# Sequence variants of a minibinder against an anti-sigma factor antagonist

The target is an anti-sigma factor antagonist from Thermomonosporaceae.

Target sequence: MEFSVEHTVTDDDIVSVTLAGALDVATAPRVRDLLIRLIDEGHHRLVLELSGVDFVDSIGLGVFVGVVHRLRPYDSSLAVAAPSPQARKVFEITQLVRVLPIYDTFDAATEAVRSGKATVGARG

Starting binder sequence: SLWFNLEDDAEFAEELAEIFEASRGDYEELVREYEETGDQDVLMYIRIFEGLLRFLRETVEEFERAQQ

Structure prediction before any mutation:
Amino acid sequence: MEFSVEHTVTDDDIVSVTLAGALDVATAPRVRDLLIRLIDEGHHRLVLELSGVDFVDSIGLGVFVGVVHRLRPYDSSLAVAAPSPQARKVFEITQLVRVLPIYDTFDAATEAVRSGKATVGARG
Amino acid sequence: SLWFNLEDDAEFAEELAEIFEASRGDYEELVREYEETGDQDVLMYIRIFEGLLRFLRETVEEFERAQQ
């Protein structure tokens, strides 16, 4: 499976980042670097679309932890959309669902970010 | 480390510690299930969980080192 990461900016200044393939030691640095760049450029409302991701290991999970941390200083939102059954199970057993707003569909995740339900940062 | 920009946020480190404490029961249940069944899929989840704990512990240690 070829890994890919792509992003688009929506009309509400929400950035959708679409991942496909395995998120692991070989691929996590590319995702991390993109997300850091987007945040540093002022994009603090992100949707991570995972429907094409068929595997996430502990290194891949570090990307999600890190992006939440990077967003904390800002008025920011992050939603994870459409994780596979494997990825969802991993988020649940690691309790990352407590810090990652997760939605079954891309549309639900985007609406949550748009409406402010997926807030992850608000450092005073 | 992958996330060197985490070095200053003690509040985030406390949040991670709370997540770890909340997840202890789930981890112990996975270990018990593996001991009872030998299910290799359960073992895979255990390994992923343990890897995340190691990553987070190393991140906190890097945070403490950066405070020097």

All structures and binding outcomes described here are computed, and none has been measured experimentally.

## 1. T59L

Thr59, in binder helix 2, makes no consistent contact with the target. With leucine in its place, predicted affinity is higher. Leu59 also stays off the target, but binder Phe12 now packs against target Val68 and binder Leu16 against target Val65, suggesting an indirect effect on how the helices settle. T59L is carried forward.

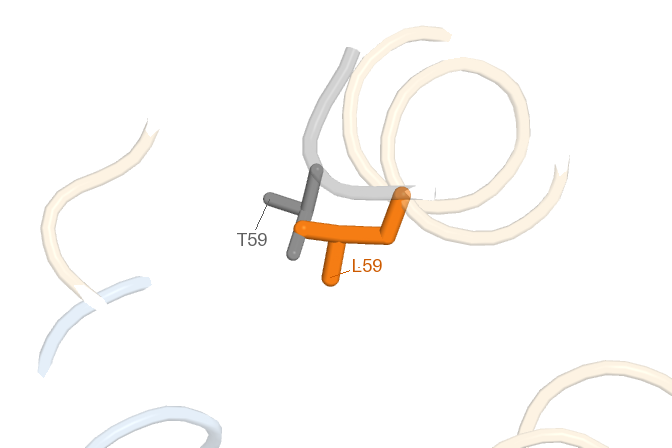
T59L, with the old side chain in gray and the new in orange; target residues, blue in other close-ups, are too distant to appear. These views use one predicted model apiece and draw its polar contacts as dashes; the description keeps to bonds found in a majority of the models.

## 2. G51E

Gly51, in binder helix 2, just grazes target Ser58. Glutamate here is predicted to impair binding relative to the running best. The variant cannot be placed reliably, but a long, charged side chain may not fit where the helix approaches the target.

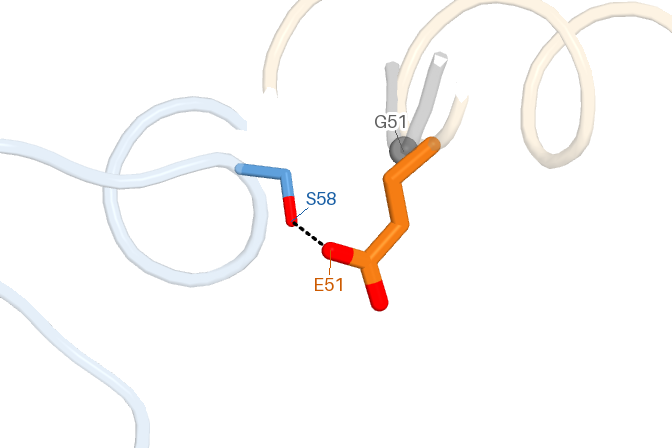
G51E beside target Ser58.

## 3. F12R

Phe12, in binder helix 1, lies against target Val65, Val68, His69 and Arg72. With arginine, the modelled interface deteriorates sharply, leaving no dependable pose. The likely cause is the loss of a ring that covers the valines, together with a new positive charge near target Arg72.

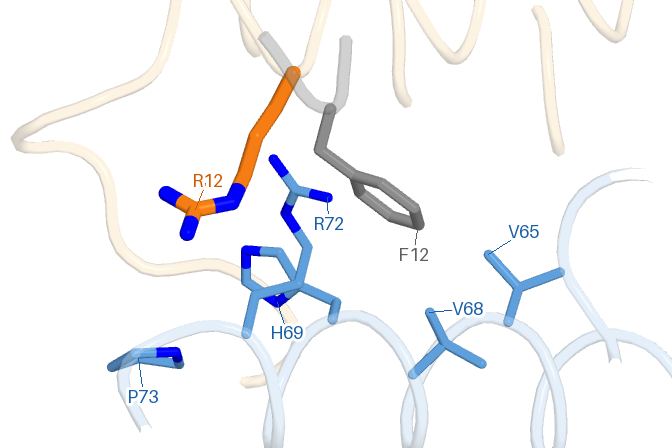
F12R, laid onto the earlier design's pose, with target Val65, Val68, His69, Arg72 and Pro73.

## 4. F12I+I48F

Binder Phe12 covers the target helix from Val65 to Arg72, while Ile48, in binder helix 2, meets target Asp57 and Val90. The pair comes out behind in the prediction, and its contacts are uncertain. Isoleucine may underfill the first site or phenylalanine may crowd the second, but these effects cannot be separated.

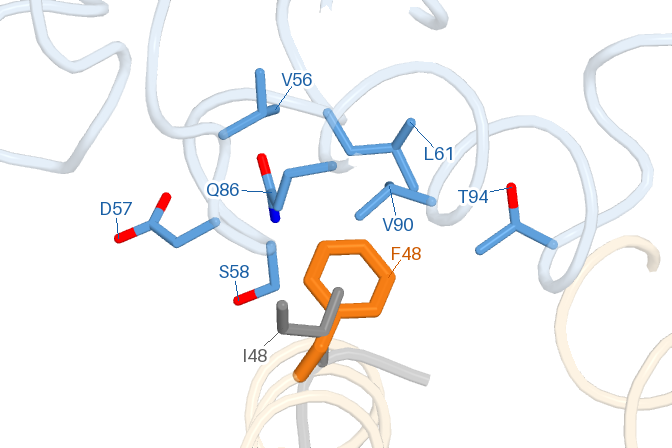
I48F among target residues including Asp57, Leu61 and Val90.

## 5. E11P+F12Y

In binder helix 1, Glu11 forms a salt bridge with target Arg72, which the neighbouring binder Phe12 also touches. Predicted affinity is far lower after both edits, and no clear binding mode emerges. Proline removes the charge and may distort the helix, while the tyrosine hydroxyl may be poorly accommodated.

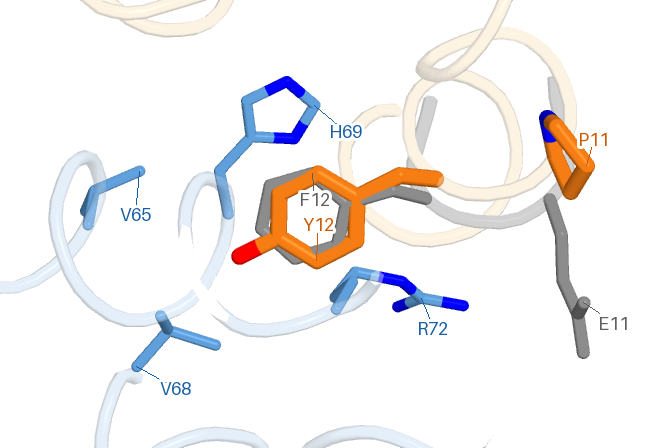
E11P+F12Y with target Val65, Val68, His69 and Arg72.

## 6. E15Y

Glu15, a turn further along binder helix 1, also pairs with target Arg72. Tyrosine is predicted to diminish binding. Its placement is unresolved, but a neutral ring cannot keep the salt bridge, which plausibly explains the loss.

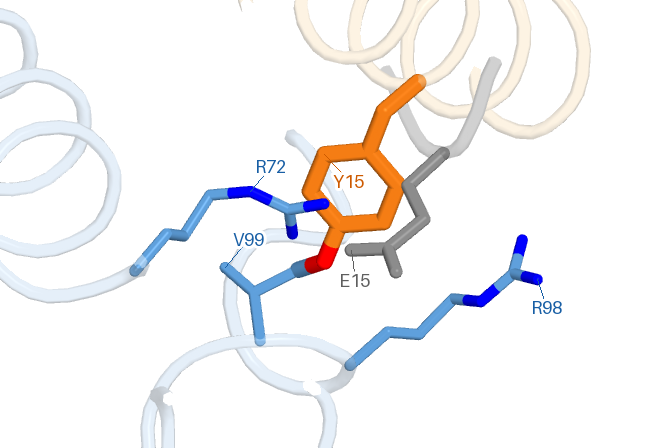
E15Y near target Arg72, Arg98 and Val99.

## 7. E15T

Binder Glu15, bridged to target Arg72, here becomes a small polar residue. The variant falls behind the running best in the prediction and has no trustworthy pose. Since large and small neutral replacements both lose ground, the missing charge is a likelier cause than size.

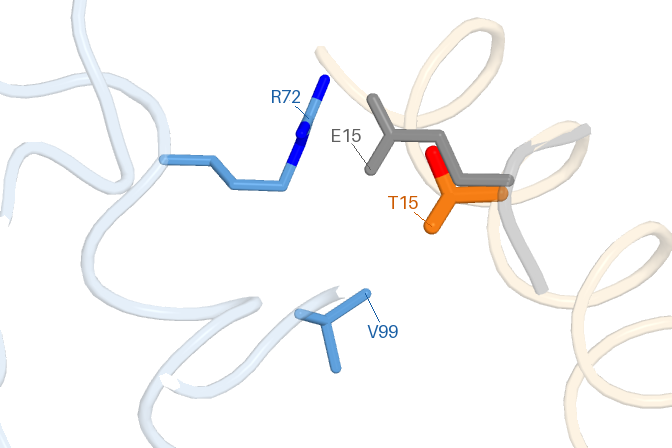
E15T near target Arg72 and Val99.

## 8. A22Q

Ala22, in binder helix 1, lightly brushes target Gln95 and Arg98. Predicted affinity is lower with glutamine. Gln22 both packs against target Arg98 and hydrogen-bonds to it, so the contacts do not explain the decline.

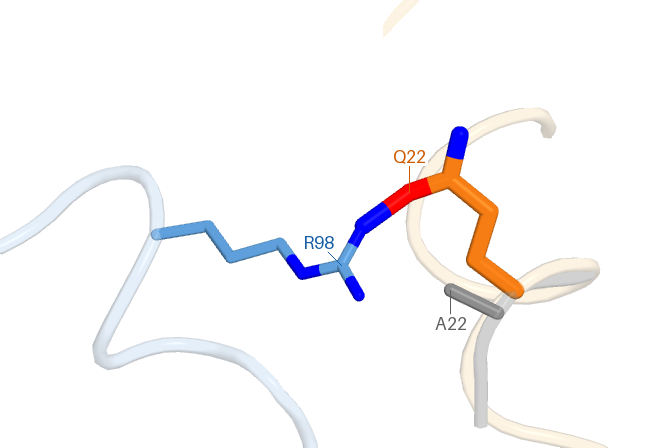
A22Q beside target Arg98.

## 9. I19Q

Ile19, in binder helix 1, rests against target Gln95, Arg98 and Val99. Glutamine is predicted to impair binding severely, and the complex is poorly defined. A polar amide is probably ill suited to covering the valine and the aliphatic stems of its neighbours.

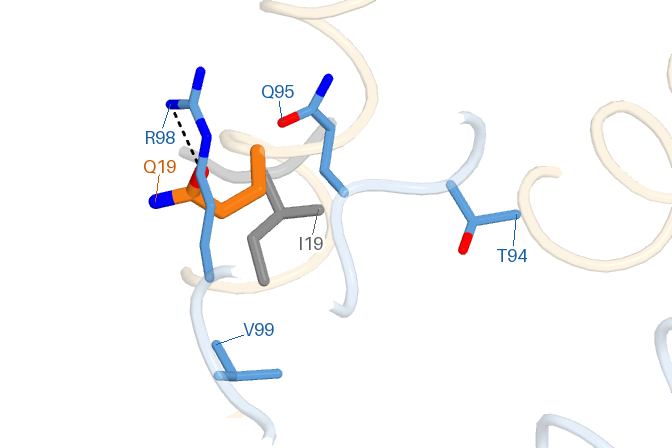
I19Q with target Thr94, Gln95, Arg98 and Val99.

## 10. L30Y

Leu30, in binder helix 1, contacts target Ile93. The modelled interface deteriorates greatly with tyrosine. No reliable geometry is available, but the larger, rigid ring and its hydroxyl may not fit a space that suits leucine.

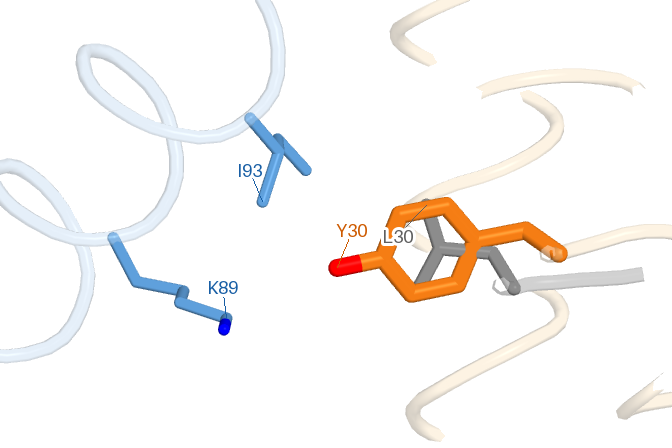
L30Y near target Lys89 and Ile93.

## 11. Y45N+F55R

In binder helix 2, Tyr45 lies across target Lys89, Val90 and Ile93, and binder Phe55 covers target Gly62 and Val65. The double edit comes out far behind in the prediction, without a settled pose. Both changes put strongly polar groups on largely nonpolar surfaces, and either could account for the loss.

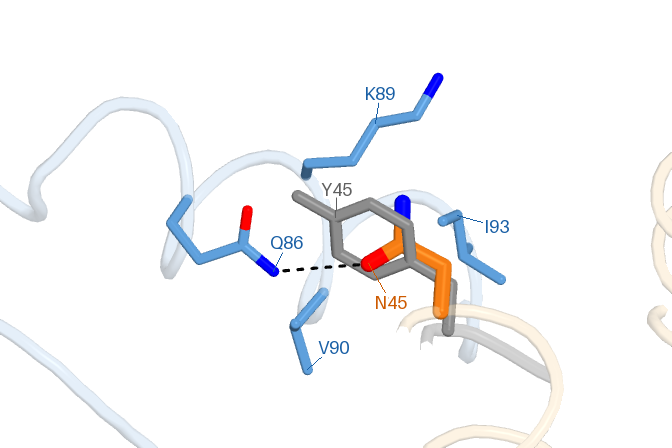
Y45N with target Gln86, Lys89, Val90 and Ile93.

## 12. D9L+E15D

Asp9, in the binder's N-terminal loop, and binder Glu15 each form a salt bridge with target Arg72. Together the edits are predicted to diminish binding greatly, and the binder's position becomes uncertain. Leucine removes a charge and the shorter aspartate may not reach the arginine, though neither edit is tested alone.

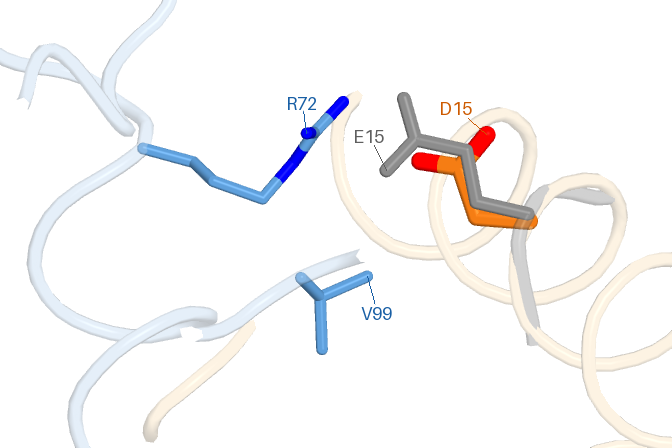
E15D, laid onto the earlier design's pose, with target Arg72 and Val99.

## 13. F20V+L53M

Neither Phe20 in binder helix 1 nor Leu53 in helix 2 has a lasting target contact. The pair is predicted to boost binding substantially. Binder Met53 reaches target Thr94, while binder Val20 stays off the interface. Binder Ile48 gains contact with target Phe55 and binder Leu56 with target Val65, while binder Ser23 leaves target Gln95. The flexible methionine, repacking between the helices, or both may be responsible. Both edits join the running best.

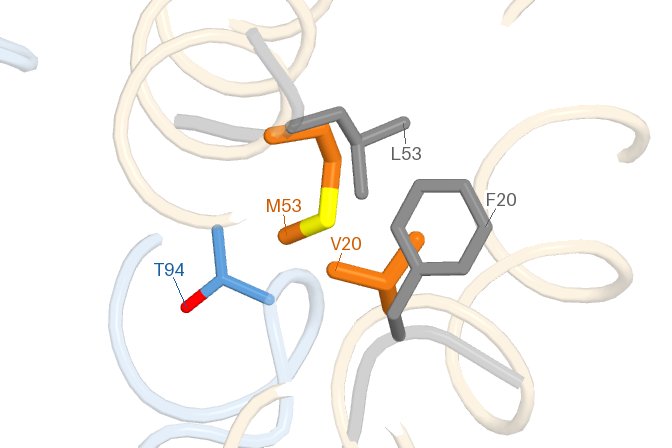
F20V+L53M with target Thr94.

## 14. I19Q

In the updated running best, binder Ile19 still sits against target Gln95, Arg98 and Val99. Predicted affinity is much lower with glutamine, which only skims target Gln95. Binder Trp3 gains target Leu35, but binder Asp9 loses target Arg72 and binder Ile48 loses target Phe55. These distant changes suggest that hydrophobic packing at position 19 helps seat the whole binder.

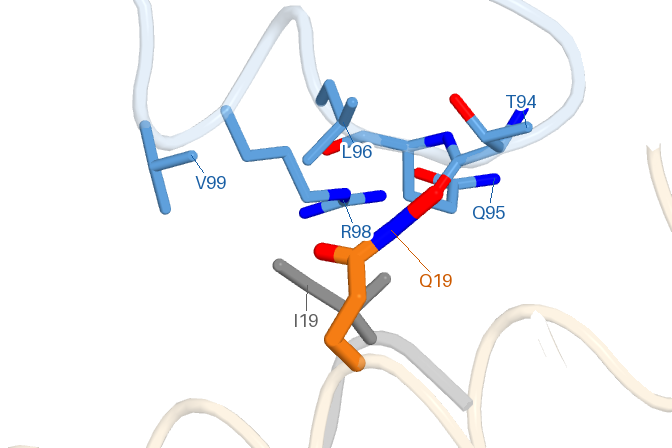
I19Q with target Thr94, Gln95, Leu96, Arg98 and Val99.

## 15. E7G

Glu7, in the binder's N-terminal loop, has no regular partner on the target. With glycine, the modelled interface improves markedly. The contacts do not explain this: Gly7 has no partner either, binder Trp3 loses target Val67, and binder Asn5 loses a backbone hydrogen bond to target His69. Glycine may let the loop adopt a less strained conformation. E7G is carried forward.

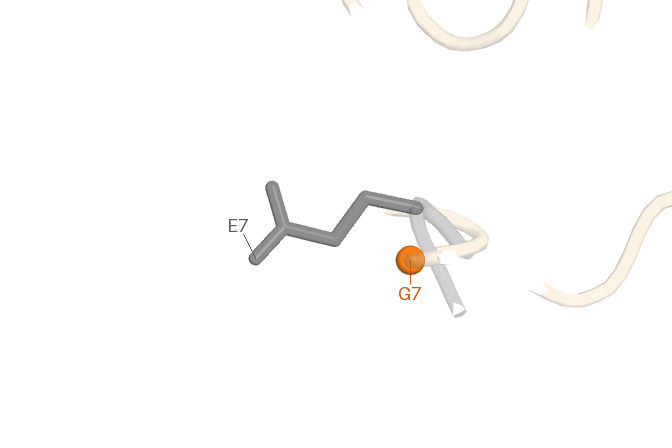
E7G, with no target residue near enough to be drawn.

## 16. L16I

Leu16, in binder helix 1, leans on target Val65. Predicted affinity is essentially unchanged with isoleucine. Ile16 makes only glancing contact with that valine, so close packing here seems dispensable if the residue stays hydrophobic. The running best keeps leucine.

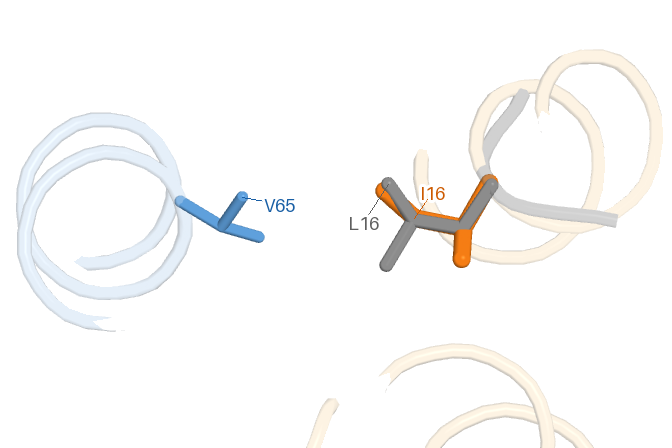
L16I beside target Val65.

## 17. N5S+D26N

Binder Asn5, in the loop, now only brushes target His69, while Asp26 in binder helix 1 hydrogen-bonds to target Gln95. The pair is predicted to impair binding. Binder Ser5 holds no steady contact, and binder Asn26 shifts to target Ile93, packing against it and bonding to its backbone.

Binder Ser23, Phe55 and Phe63 gain contacts with target Gln95, Val65 and His69, respectively, but binder Phe4 loses target Val65 and binder Leu6 loses target His69. A loosened loop or the exchanged hydrogen bond may outweigh the gains.

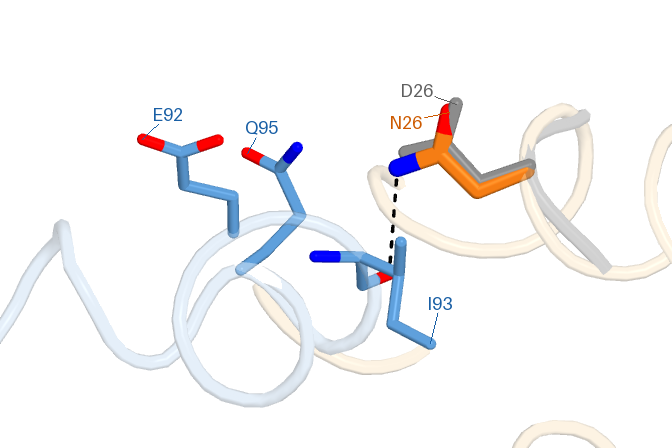
D26N with target Glu92, Ile93 and Gln95.

## 18. I48T+F55I

In helix 2, binder Ile48 touches target Phe55, Asp57 and Val90, and the binder's own Phe55 lies over target Gly62. The variant comes out about level in the prediction and is not carried forward. Binder Thr48 retains only target Asp57, and binder Ile55 moves to target Ser58. Binder Ala22 and Tyr45 lose target Gln95 and Gln86, respectively. Both sites seem to accept smaller side chains, although the edits could be offsetting each other.

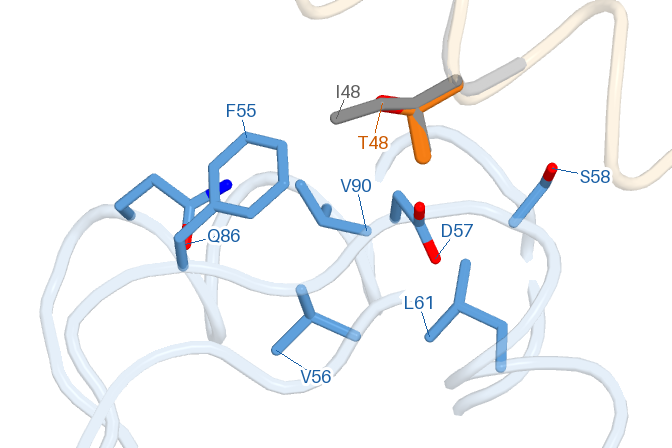
I48T among target residues including Phe55, Asp57 and Val90.

## The best design and the target's preferences

The best design is that of trial 15, carrying E7G+F20V+L53M+T59L. Its predicted affinity is far higher than that of the start, and its interface is modelled with confidence.

Final binder sequence: SLWFNLGDDAEFAEELAEIVEASRGDYEELVREYEETGDQDVLMYIRIFEGLMRFLRELVEEFERAQQ

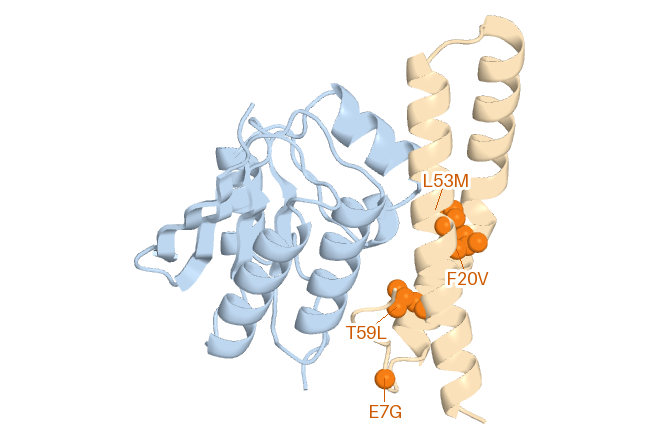
The final complex, with the target in pale blue, the binder in pale orange and side chains that differ from the start as orange spheres.

The predictions favor a hydrophobic helical face bordered by acidic residues. On the binder, the clearest preferences are phenylalanine at position 12, against target Val65, Val68 and His69, and a nonpolar residue such as isoleucine at 19, against target Val99. Binder Asp9, Glu11 and Glu15 surround target Arg72 with negative charge, though only Glu15 is tested alone. Binder Tyr45, Phe49 and Leu52 cover the target helix around Ile93 and Thr94, and binder Trp3 lies against target Ile36 and Val63, but their individual contributions are not isolated.

Leucine at binder position 59, glycine at 7, and valine at 20 together with methionine at 53 are also favored, although only the methionine touches the target. Positions 16, 48 and 55 appear to allow some variation. The predictions argue against arginine at 12, glutamine at 19, loss of the charge at 15, and larger polar side chains in place of binder Ala22, Leu30 or Gly51.